Researcher: The target is methylmalonyl-CoA epimerase from Bacteroidota.

Target sequence: MHHIEHIGIAVKSLAASQPLFETLLNTNCYKTETVEGEGVNTAFFKVGETKVELLQSIHEDGVIGKFILNKGEGIHHIAFAVENLREEIARLKAAGFRILNEEPKAGADNKWVCFLHPKDTNSVLVELCEERK

Starting minibinder: GDEEYPELLDELRELFKELFGPGISEKVVLELFRKFKELARRERAKDPDPDISLEKVESVLYGINPSLAFLPEKQFRKTVTKIKKKVQELR

In silico complex, binder last:
Amino acid sequence: MHHIEHIGIAVKSLAASQPLFETLLNTNCYKTETVEGEGVNTAFFKVGETKVELLQSIHEDGVIGKFILNKGEGIHHIAFAVENLREEIARLKAAGFRILNEEPKAGADNKWVCFLHPKDTNSVLVELCEERK
Amino acid sequence: GDEEYPELLDELRELFKELFGPGISEKVVLELFRKFKELARRERAKDPDPDISLEKVESVLYGINPSLAFLPEKQFRKTVTKIKKKVQELR
């Protein structure tokens, strides 16, 4: 694993949280993106090589809305950049981690992504990501 | 296309709503349906009467939205089992 690529934070409102994080991080949001499959609008901040992603549910009854209802606003997932995603999937599977999507999928920012089950990682959703070449 | 299975699509749509919420977009419903048709096709290429594993059905769902892993596990597996049965009806 190379570095922490991003941290995703579930928020009730981008309109409220985006200015807050612009002040906190002393930088502007550089990109917004709708990820329809995940049912979220995302705001992106870059801090060194790491991104902070704010996630607002498109519909309050969607999966991020349910997350906030049950757990509150807060860290939703942590993503680690890897050089070879399929090799890391194989290594982690052999070590006993449950892989959520065994086939890598296209993610935000032109990445291939895969996720580990949060029950195996202390209730933190872990993402592995590789640059799409 | 997507119209070839109108009753099965309707049944799957209701099951997807149980997981993703009633506000799930039709675009996502149709994407899930296409991915499940592809899964069924690939499994029938290996075995004409496949028993598609729950893990493969779960992988398609998580591929669309990994946040589903935060849902209560017992309820999630109940709905996934129903989805599996409907996916195995796709020809």
């Amino acid at each position: 694993m190379h570095h922490i690529e991003h941290i995703g934070i579930a928020v009730k409102s981008l309109a409220a949280s985006q200015p807050l994080f612009e002040t906190l991080l002393n930088t502007n949001c550089y990109k917004t993106e709708t990820v329809e499959g995940e049912g979220v609008n995302t705001a992106f901040f870059k801090v060194g090589e790491t991104k902070v992603e704010l996630l607002q549910s498109i519909h309050e009854d969607g999966v991020i809305g349910k997350f906030i209802l049950n757990k509150g606003e807060g860290i939703h997932h942590i993503a680690f950049a890897v050089e070879n995603l399929r090799e890391e999937i194989a290594r982690l599977k052999a070590a006993g981690f449950r892989i959520l999507n065994e086939e890598p999928k296209a993610g935000a920012d032109n990445k291939w992504v895969c996720f580990l089950h949060p029950k195996d990682t202390n209730s933190v959703l872990v993402e592995l990501c590789e640059e799409r070449k | 296309g997507d119209e070839e299975y109108p009753e099965l699509l309707d049944e799957l749509r209701e099951l997807f709503k149980e997981l993703f919420g009633p506000g799930i977009s039709e675009k996502v419903v149709l994407e899930l349906f296409r991915k499940f048709k592809e899964l069924a096709r690939r499994e029938r290429a290996k075995d004409p009467d496949p028993d598609i594993s729950l893990e493969k059905v779960e992988s398609v769902l998580y591929g669309i939205n990994p946040s589903l892993a935060f849902l209560p596990e017992k309820q999630f597996r109940k709905t996934v089992t129903k989805i599996k049965k409907k996916v195995q009806e796709l020809r």

Modeller: All the structures and binding changes here are computed predictions, not measurements.

Researcher: The first step puts tyrosine in place of the binder's Ser67, which touches target Val63 and hydrogen-bonds to target His76. What happens?

Modeller: Predicted binding is essentially unchanged. The ring reaches target Glu38, Val63, Ile64, His76, His77 and Leu125, with a hydrogen bond to Glu38. The bond to His76 goes, as does one from binder Gly63 to target Lys105, so gains and losses may cancel. The start remains the parent sequence.

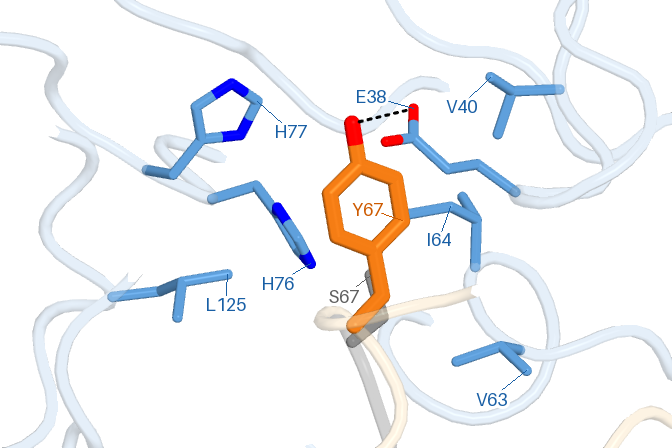
Tyrosine in place of Ser67 near target Glu38, His76 and His77, with the old side chain gray, the new one orange and target residues blue. In every panel, a dashed line is a polar contact in that particular model; a bond that most other predictions lack is treated as absent in the text.

Researcher: What about aspartate in place of binder Pro66, which rests against target Glu38 and Phe115?

Modeller: Predicted binding is greatly reduced, and the binder has no reliable placement. Aspartate probably brings an unwelcome negative charge to an acid and an aromatic ring, while giving up proline's rigidity at the start of helix 4.

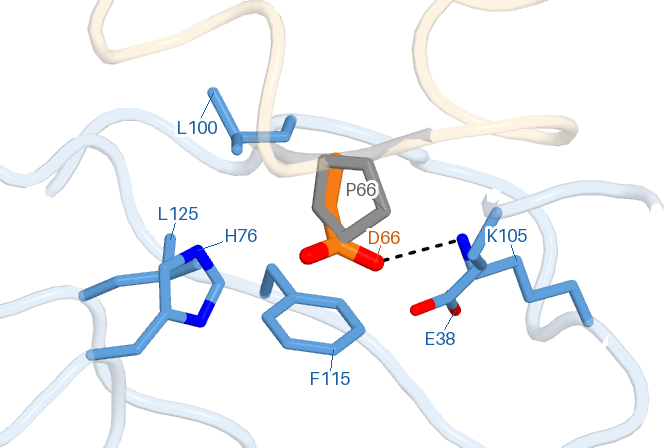
Aspartate in place of Pro66, with target Glu38, Lys105 and Phe115.

Researcher: Next the binder takes phenylalanine in place of Leu19, histidine in place of Glu58, valine in place of Ser59 and methionine in place of Leu71. Leu19 has a backbone hydrogen bond to target Lys66; the others make little or no contact.

Modeller: This variant is far inferior by the score. Its position on the target is uncertain, so contacts cannot identify the cause.

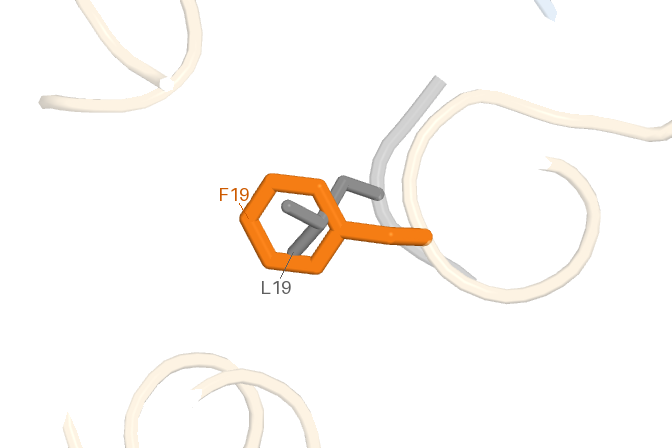
Phenylalanine in place of Leu19, with no target residue close enough to draw.

Researcher: Suppose aspartate in place of Pro66 comes with glycine in place of Phe20, leucine in place of Glu58 and histidine in place of Tyr62. Of these additional binder positions, only Tyr62 packs firmly, against target Leu100.

Modeller: The modelled interaction gets much weaker, again without a dependable binding arrangement. Asp66 alone has that effect, so the other mutations cannot be judged.

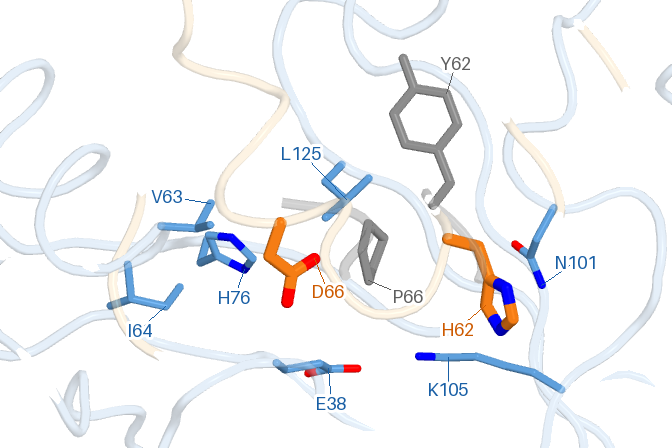
Aspartate in place of Pro66 and histidine in place of Tyr62, laid onto the earlier pose near target Glu38, Asn101 and Lys105.

Researcher: And glutamine in place of Leu68, with isoleucine in place of Leu71? These binder leucines respectively lie against target Val63 and brush target Lys66.

Modeller: The pair is expected to reduce affinity. Gln68 only grazes target Val63, Ile71 has no lasting contact, and binder Leu19 loses its bond to target Lys66. A polar amide may cover valine poorly, though neither mutation is isolated.

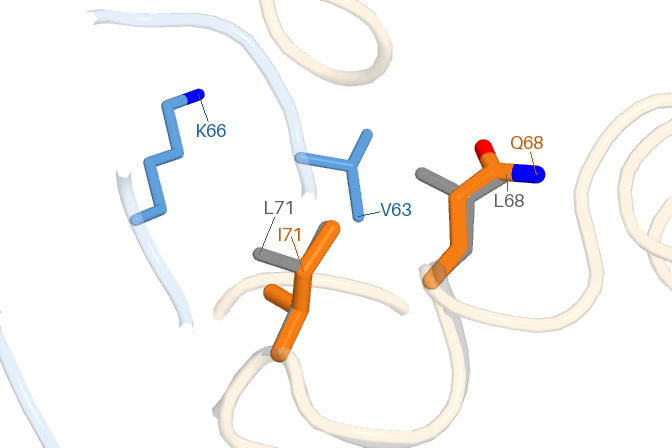
Glutamine in place of Leu68 and isoleucine in place of Leu71, with target Val63 and Lys66.

Researcher: Now the binder gets arginine in place of Glu18, alanine in place of Val28, methionine in place of Leu68 and glutamate in place of Leu71. Val28 packs against target Glu36 and Leu68 against target Val63, while the others skim target Lys66.

Modeller: It is predicted to bind far more weakly. Ala28 falls out of contact and Met68 hardly reaches target Val63. Binder Lys27 loses its salt bridge to target Glu36, and binder Gly23 its bond to target His59. Thinner packing in several places may be responsible.

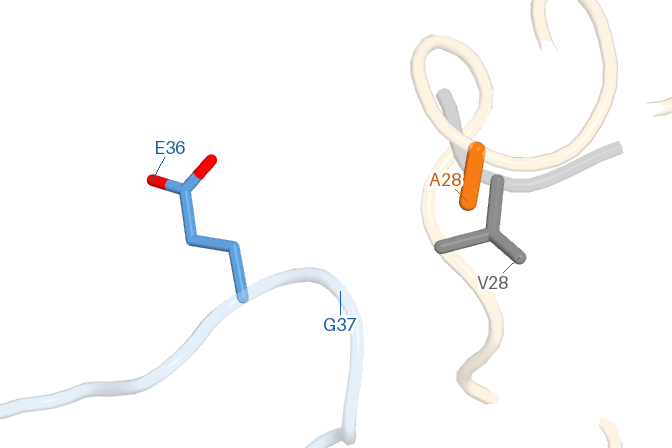
Alanine in place of Val28, with target Glu36 and Gly37.

Researcher: How about glycine in place of Glu58 and glutamine in place of Asn65? Binder Glu58 has no regular partner, while Asn65 hydrogen-bonds to the backbone of target Glu38 and packs against it and target Val63.

Modeller: Predicted binding is reduced. Gln65 keeps those contacts, but binder Leu19, Lys27 and Val28 lose theirs. The longer side chain might shift the binder, or glycine might loosen helix 3.

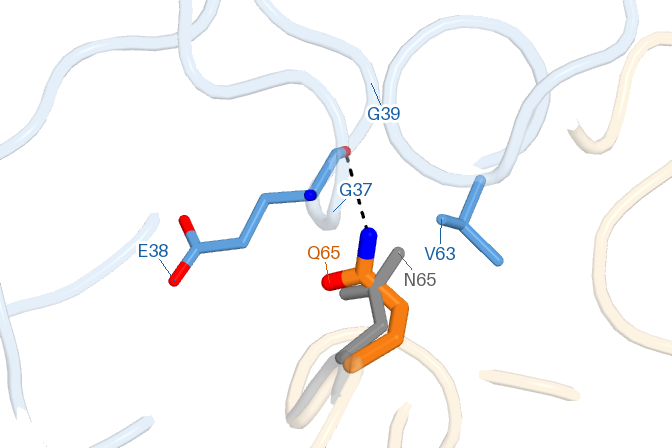
Glutamine in place of Asn65, with target Gly37, Glu38 and Val63.

Researcher: The following step puts leucine in place of Glu18, isoleucine in place of Phe20, histidine in place of Ser59 and glutamine in place of Glu73. Binder Glu73 forms a salt bridge with target Lys119; the rest touch the target lightly.

Modeller: That design is inferior by the score. His59 on the binder gains packing against target Leu100 and Glu102, but Gln73 keeps only a hydrogen bond to target Lys119. Polar links to target Glu36, Lys66 and Lys105 also go, and together the losses plausibly outweigh the gain.

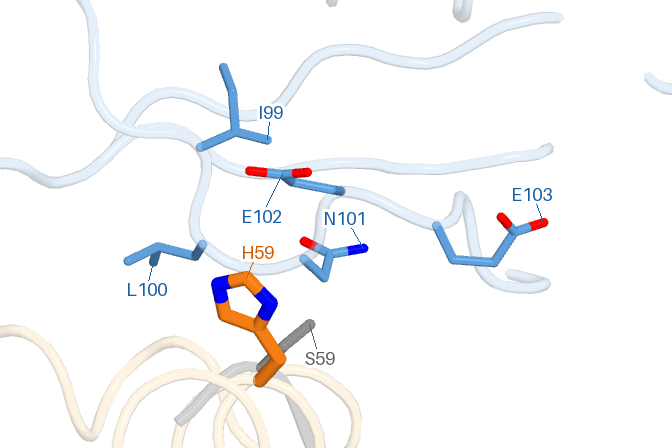
Histidine in place of Ser59, with target Leu100, Asn101 and Glu102.

Researcher: What if glutamine in place of Asn65 is paired with glutamate in place of binder Gly23, whose backbone hydrogen-bonds to target His59?

Modeller: The modelled interaction gets weaker. Gln65 again keeps its contacts, while Glu23 leans on target His59 without the bond. The loop may need glycine's flexibility, although Gln65 is common to both weakened variants and could contribute.

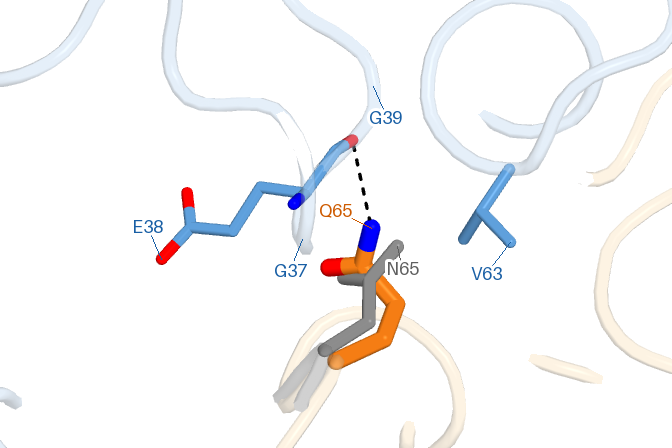
Glutamine in place of Asn65, beside target Glu38, Gly39 and Val63.

Researcher: Consider arginine in place of Tyr62 and methionine in place of Ile64 in the binder. Tyr62 sits on target Leu100; Ile64 meets target Gly37 and bonds through its backbone to target Lys105.

Modeller: This is predicted to bind more weakly. Arg62 still reaches target Leu100, but Met64 loses the bond and most of its packing, and binder Asn65 and Pro66 ease away from target Glu38. The end of helix 3 may seat less well.

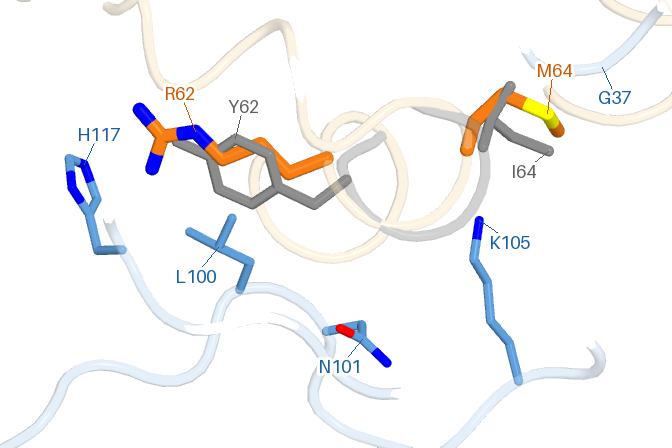
Arginine in place of Tyr62 and methionine in place of Ile64, with target Gly37, Leu100 and Lys105.

Researcher: And methionine in place of binder Phe20, which skims target Gly37, Asp61, Gly62, Val63 and Lys66?

Modeller: Predicted binding is about the same. Met20 settles against target Val63, suggesting that the ring is dispensable. The parent sequence is still the start.

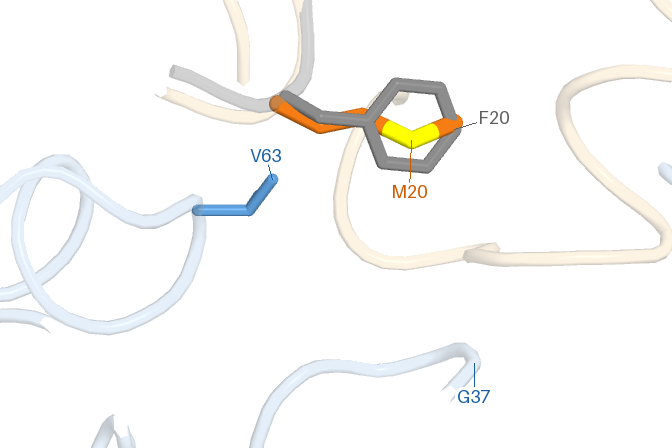
Methionine in place of Phe20, with target Gly37 and Val63.

Researcher: What does methionine in place of binder Phe70 do? That ring packs against target Phe67, Lys71, His76, Pro118 and Leu125.

Modeller: Predicted binding is improved, and this becomes the parent sequence. Met70 keeps target Phe67, Pro118 and Leu125, and binder Pro72 now meets target Asn70. A flexible nonpolar chain may fit this hydrophobic pocket better than a rigid ring. The gain comes despite losing the packing and salt bridge at target Glu36 and binder Gly63's bond to target Lys105.

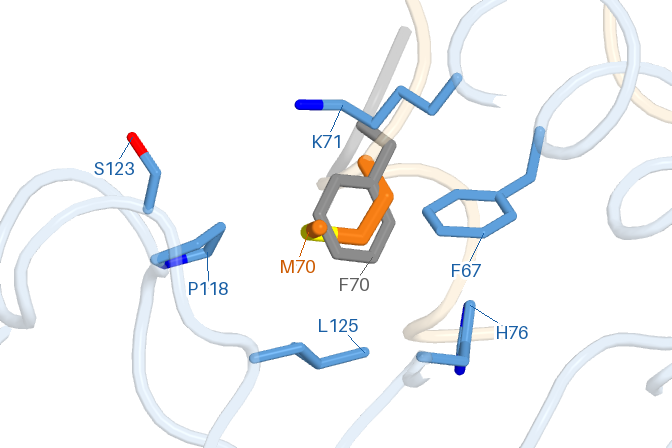
Methionine in place of Phe70, with target Phe67, Pro118 and Leu125.

Researcher: To that binder we add glutamate in place of Asp2, lysine in place of Pro22, leucine in place of Ile64 and tyrosine in place of Ser67. Asp2 has no steady contact, Pro22 touches target Asp61, Ile64 grazes target Gly37, Glu38 and Lys105, and Ser67 bonds to target His76.

Modeller: The combination is expected to enhance affinity, and all four carry forward. Lys22 makes a backbone hydrogen bond to target Asp61. Tyr67 bonds to target Glu38 and packs against target Ile64, His76, His77 and Phe115, while binder Met70 gains target His76. Fuller packing may help, but tyrosine alone makes no difference in the starting design, so the credit cannot be assigned.

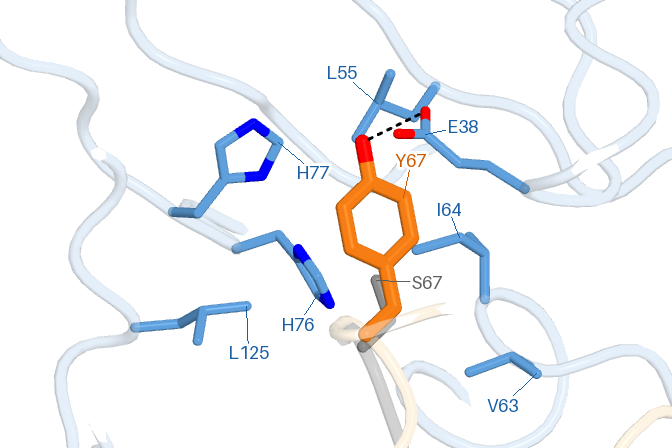
Tyrosine in place of Ser67, with target Glu38, Ile64, His76 and His77.

Researcher: Then come isoleucine in place of Leu19, aspartate in place of Lys27, serine in place of Tyr67 and phenylalanine in place of Ala69. Binder Leu19 and Lys27 now make only slight contact, Tyr67 packs as just described, and Ala69 nestles against target Leu100 and Pro118.

Modeller: Predicted binding is sharply reduced, with no trustworthy placement. Serine is tolerated at 67 in earlier designs, so crowding by Phe69 or repulsion between Asp27 and target Glu36 seem likelier causes, though neither is isolated.

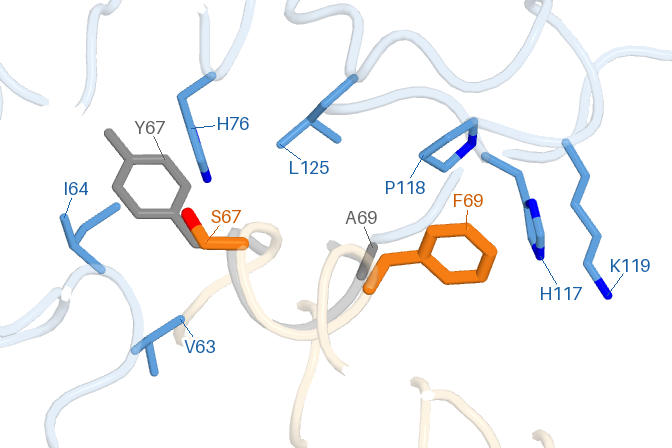
Serine in place of Tyr67 and phenylalanine in place of Ala69, with target His76, His117 and Pro118.

Researcher: What about arginine in place of Leu19 and glutamate in place of Met70? Binder Leu19 brushes target Val63 and Lys66, and Met70 occupies the pocket at target Phe67 and Leu125.

Modeller: The modelled interaction gets far weaker. Glu70 forms a salt bridge with target Lys71 and bonds to the backbone of target Leu125, but loses target Pro118; Arg19 stays marginal. Burying a charge probably costs more than those bonds return, though arginine may share the blame.

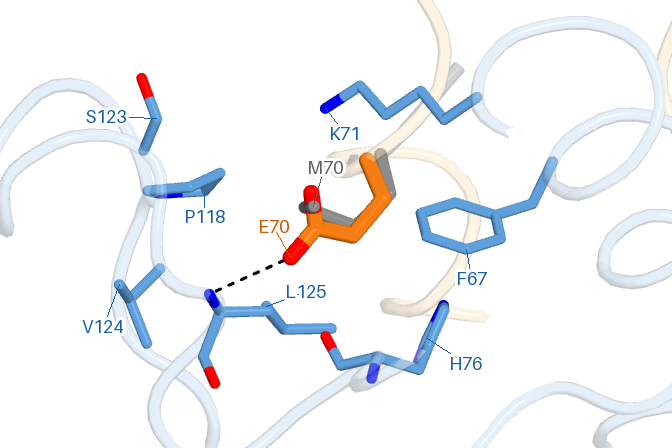
Glutamate in place of Met70, with target Phe67, Lys71 and Leu125.

Researcher: And leucine in place of binder Lys27, which just reaches target Glu36?

Modeller: Predicted binding is effectively unchanged, and the parent sequence stays. Leu27 has no persistent contact. With the salt bridge already gone, there is presumably little to lose.

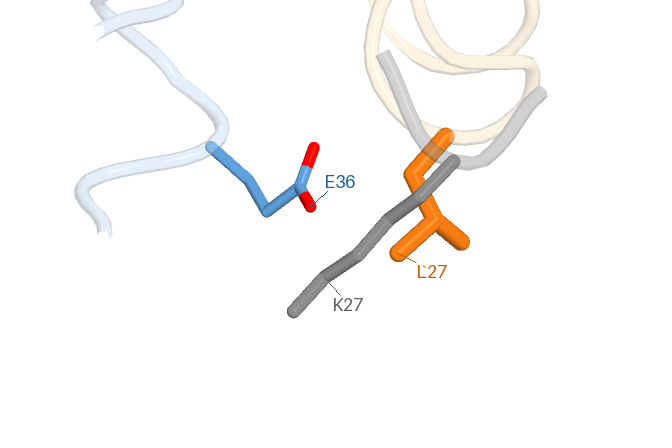
Leucine in place of Lys27, with target Glu36.

Researcher: Next are phenylalanine in place of Val28 and glutamate in place of Ala45, both in binder helix 2. Val28 grazes target Glu36 and Gly37; Ala45 makes no regular contact.

Modeller: This variant is predicted to bind more tightly and becomes the parent sequence. Phe28 packs against target Glu36 and Gly37, while Glu45 stays out of contact. A broad ring covering the backbone exposed at glycine is the likelier explanation, although the mutations come together.

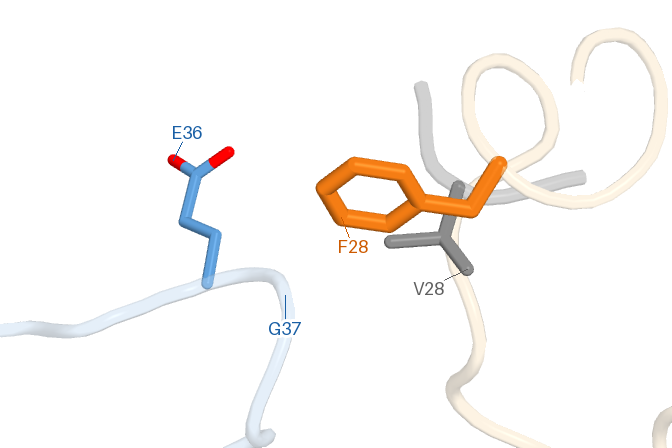
Phenylalanine in place of Val28, with target Glu36 and Gly37.

Researcher: Suppose the binder takes arginine in place of Gly23, tyrosine in place of Phe28, proline in place of Leu68 and arginine in place of Ala69. The old residues meet target His59, Glu36 and Gly37, Val63, and Leu100 and Pro118, respectively.

Modeller: That is expected to reduce affinity greatly, and no convincing complex emerges. Proline could distort helix 4 and arginine could overfill the space at 69, but the effects cannot be separated.

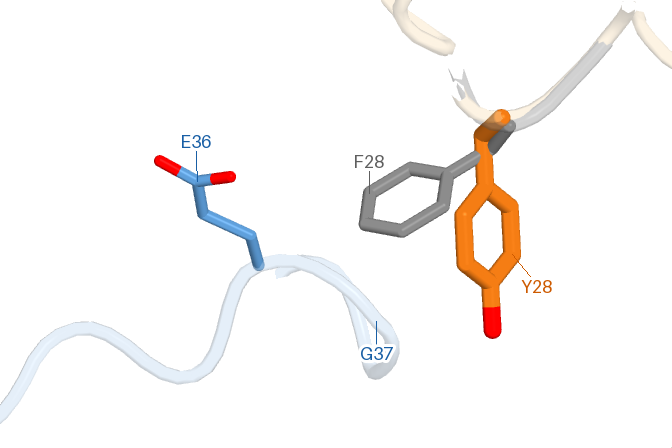
Tyrosine in place of Phe28, laid onto the earlier pose with target Glu36 and Gly37.

Researcher: How about tyrosine in place of Arg44 and glutamate in place of Gln75? Neither binder residue consistently touches the target.

Modeller: Predicted binding is much the same, probably because the new side chains also stay off the interface. Neither is kept.

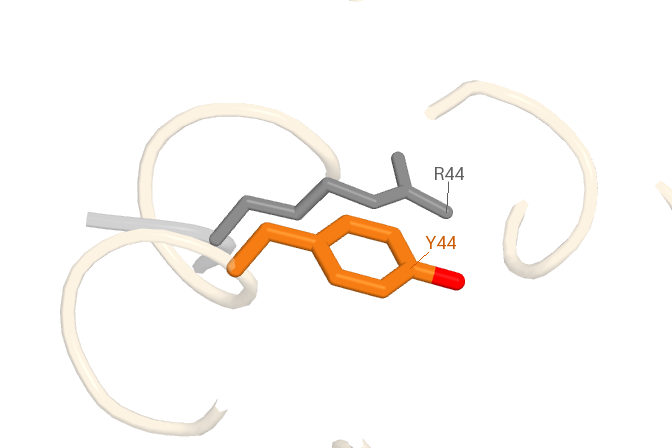
Tyrosine in place of Arg44, with no target residue near enough to draw.

Researcher: Which design is best overall?

Modeller: The parent sequence carrying Glu2, Lys22, Phe28, Glu45, Leu64, Tyr67 and Met70. It is far superior to the start by the score, and its interface is predicted with confidence.

Final sequence: GEEEYPELLDELRELFKELFGKGISEKFVLELFRKFKELARREREKDPDPDISLEKVESVLYGLNPYLAMLPEKQFRKTVTKIKKKVQELR

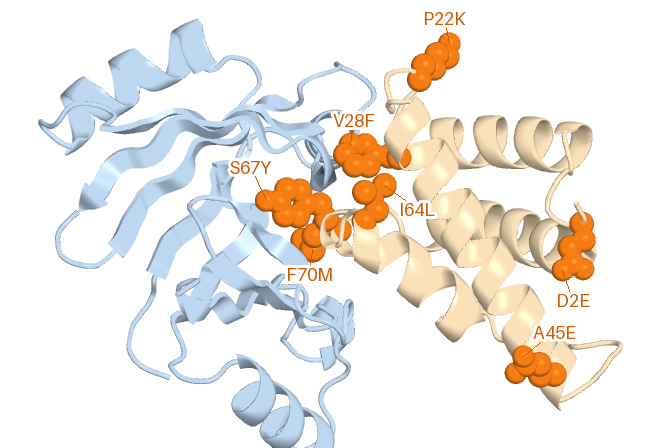
The whole final complex, with the target pale blue, the binder pale orange and side chains differing from the start as orange spheres.

Researcher: So what does this target want from a binder?

Modeller: The predictions favor a mostly nonpolar core around binder helix 4: Pro66 against target Phe115, Leu68 on target Val63, a small Ala69 by target Leu100 and Pro118, and flexible Met70 by target Phe67 and Leu125. Binder position 67 accepts serine or tyrosine, with the ring reaching target Glu38, His76 and His77.

Around that core, the best model has aromatic binder residues, Phe28 over target Glu36 and Gly37 and Tyr62 on target Leu100. Binder Lys22, Gly23 and Leu64 make backbone bonds to target Asp61, His59 and Lys105. Binder Asn65 bonds to target Glu38, and binder Glu73 pairs with target Lys119.

The clearest thing to avoid is aspartate at binder position 66. With less certainty, since these come in combinations, the predictions also disfavor charge at 70, bulk at 69, a longer amide at 65, and replacing Gly23 or Leu68.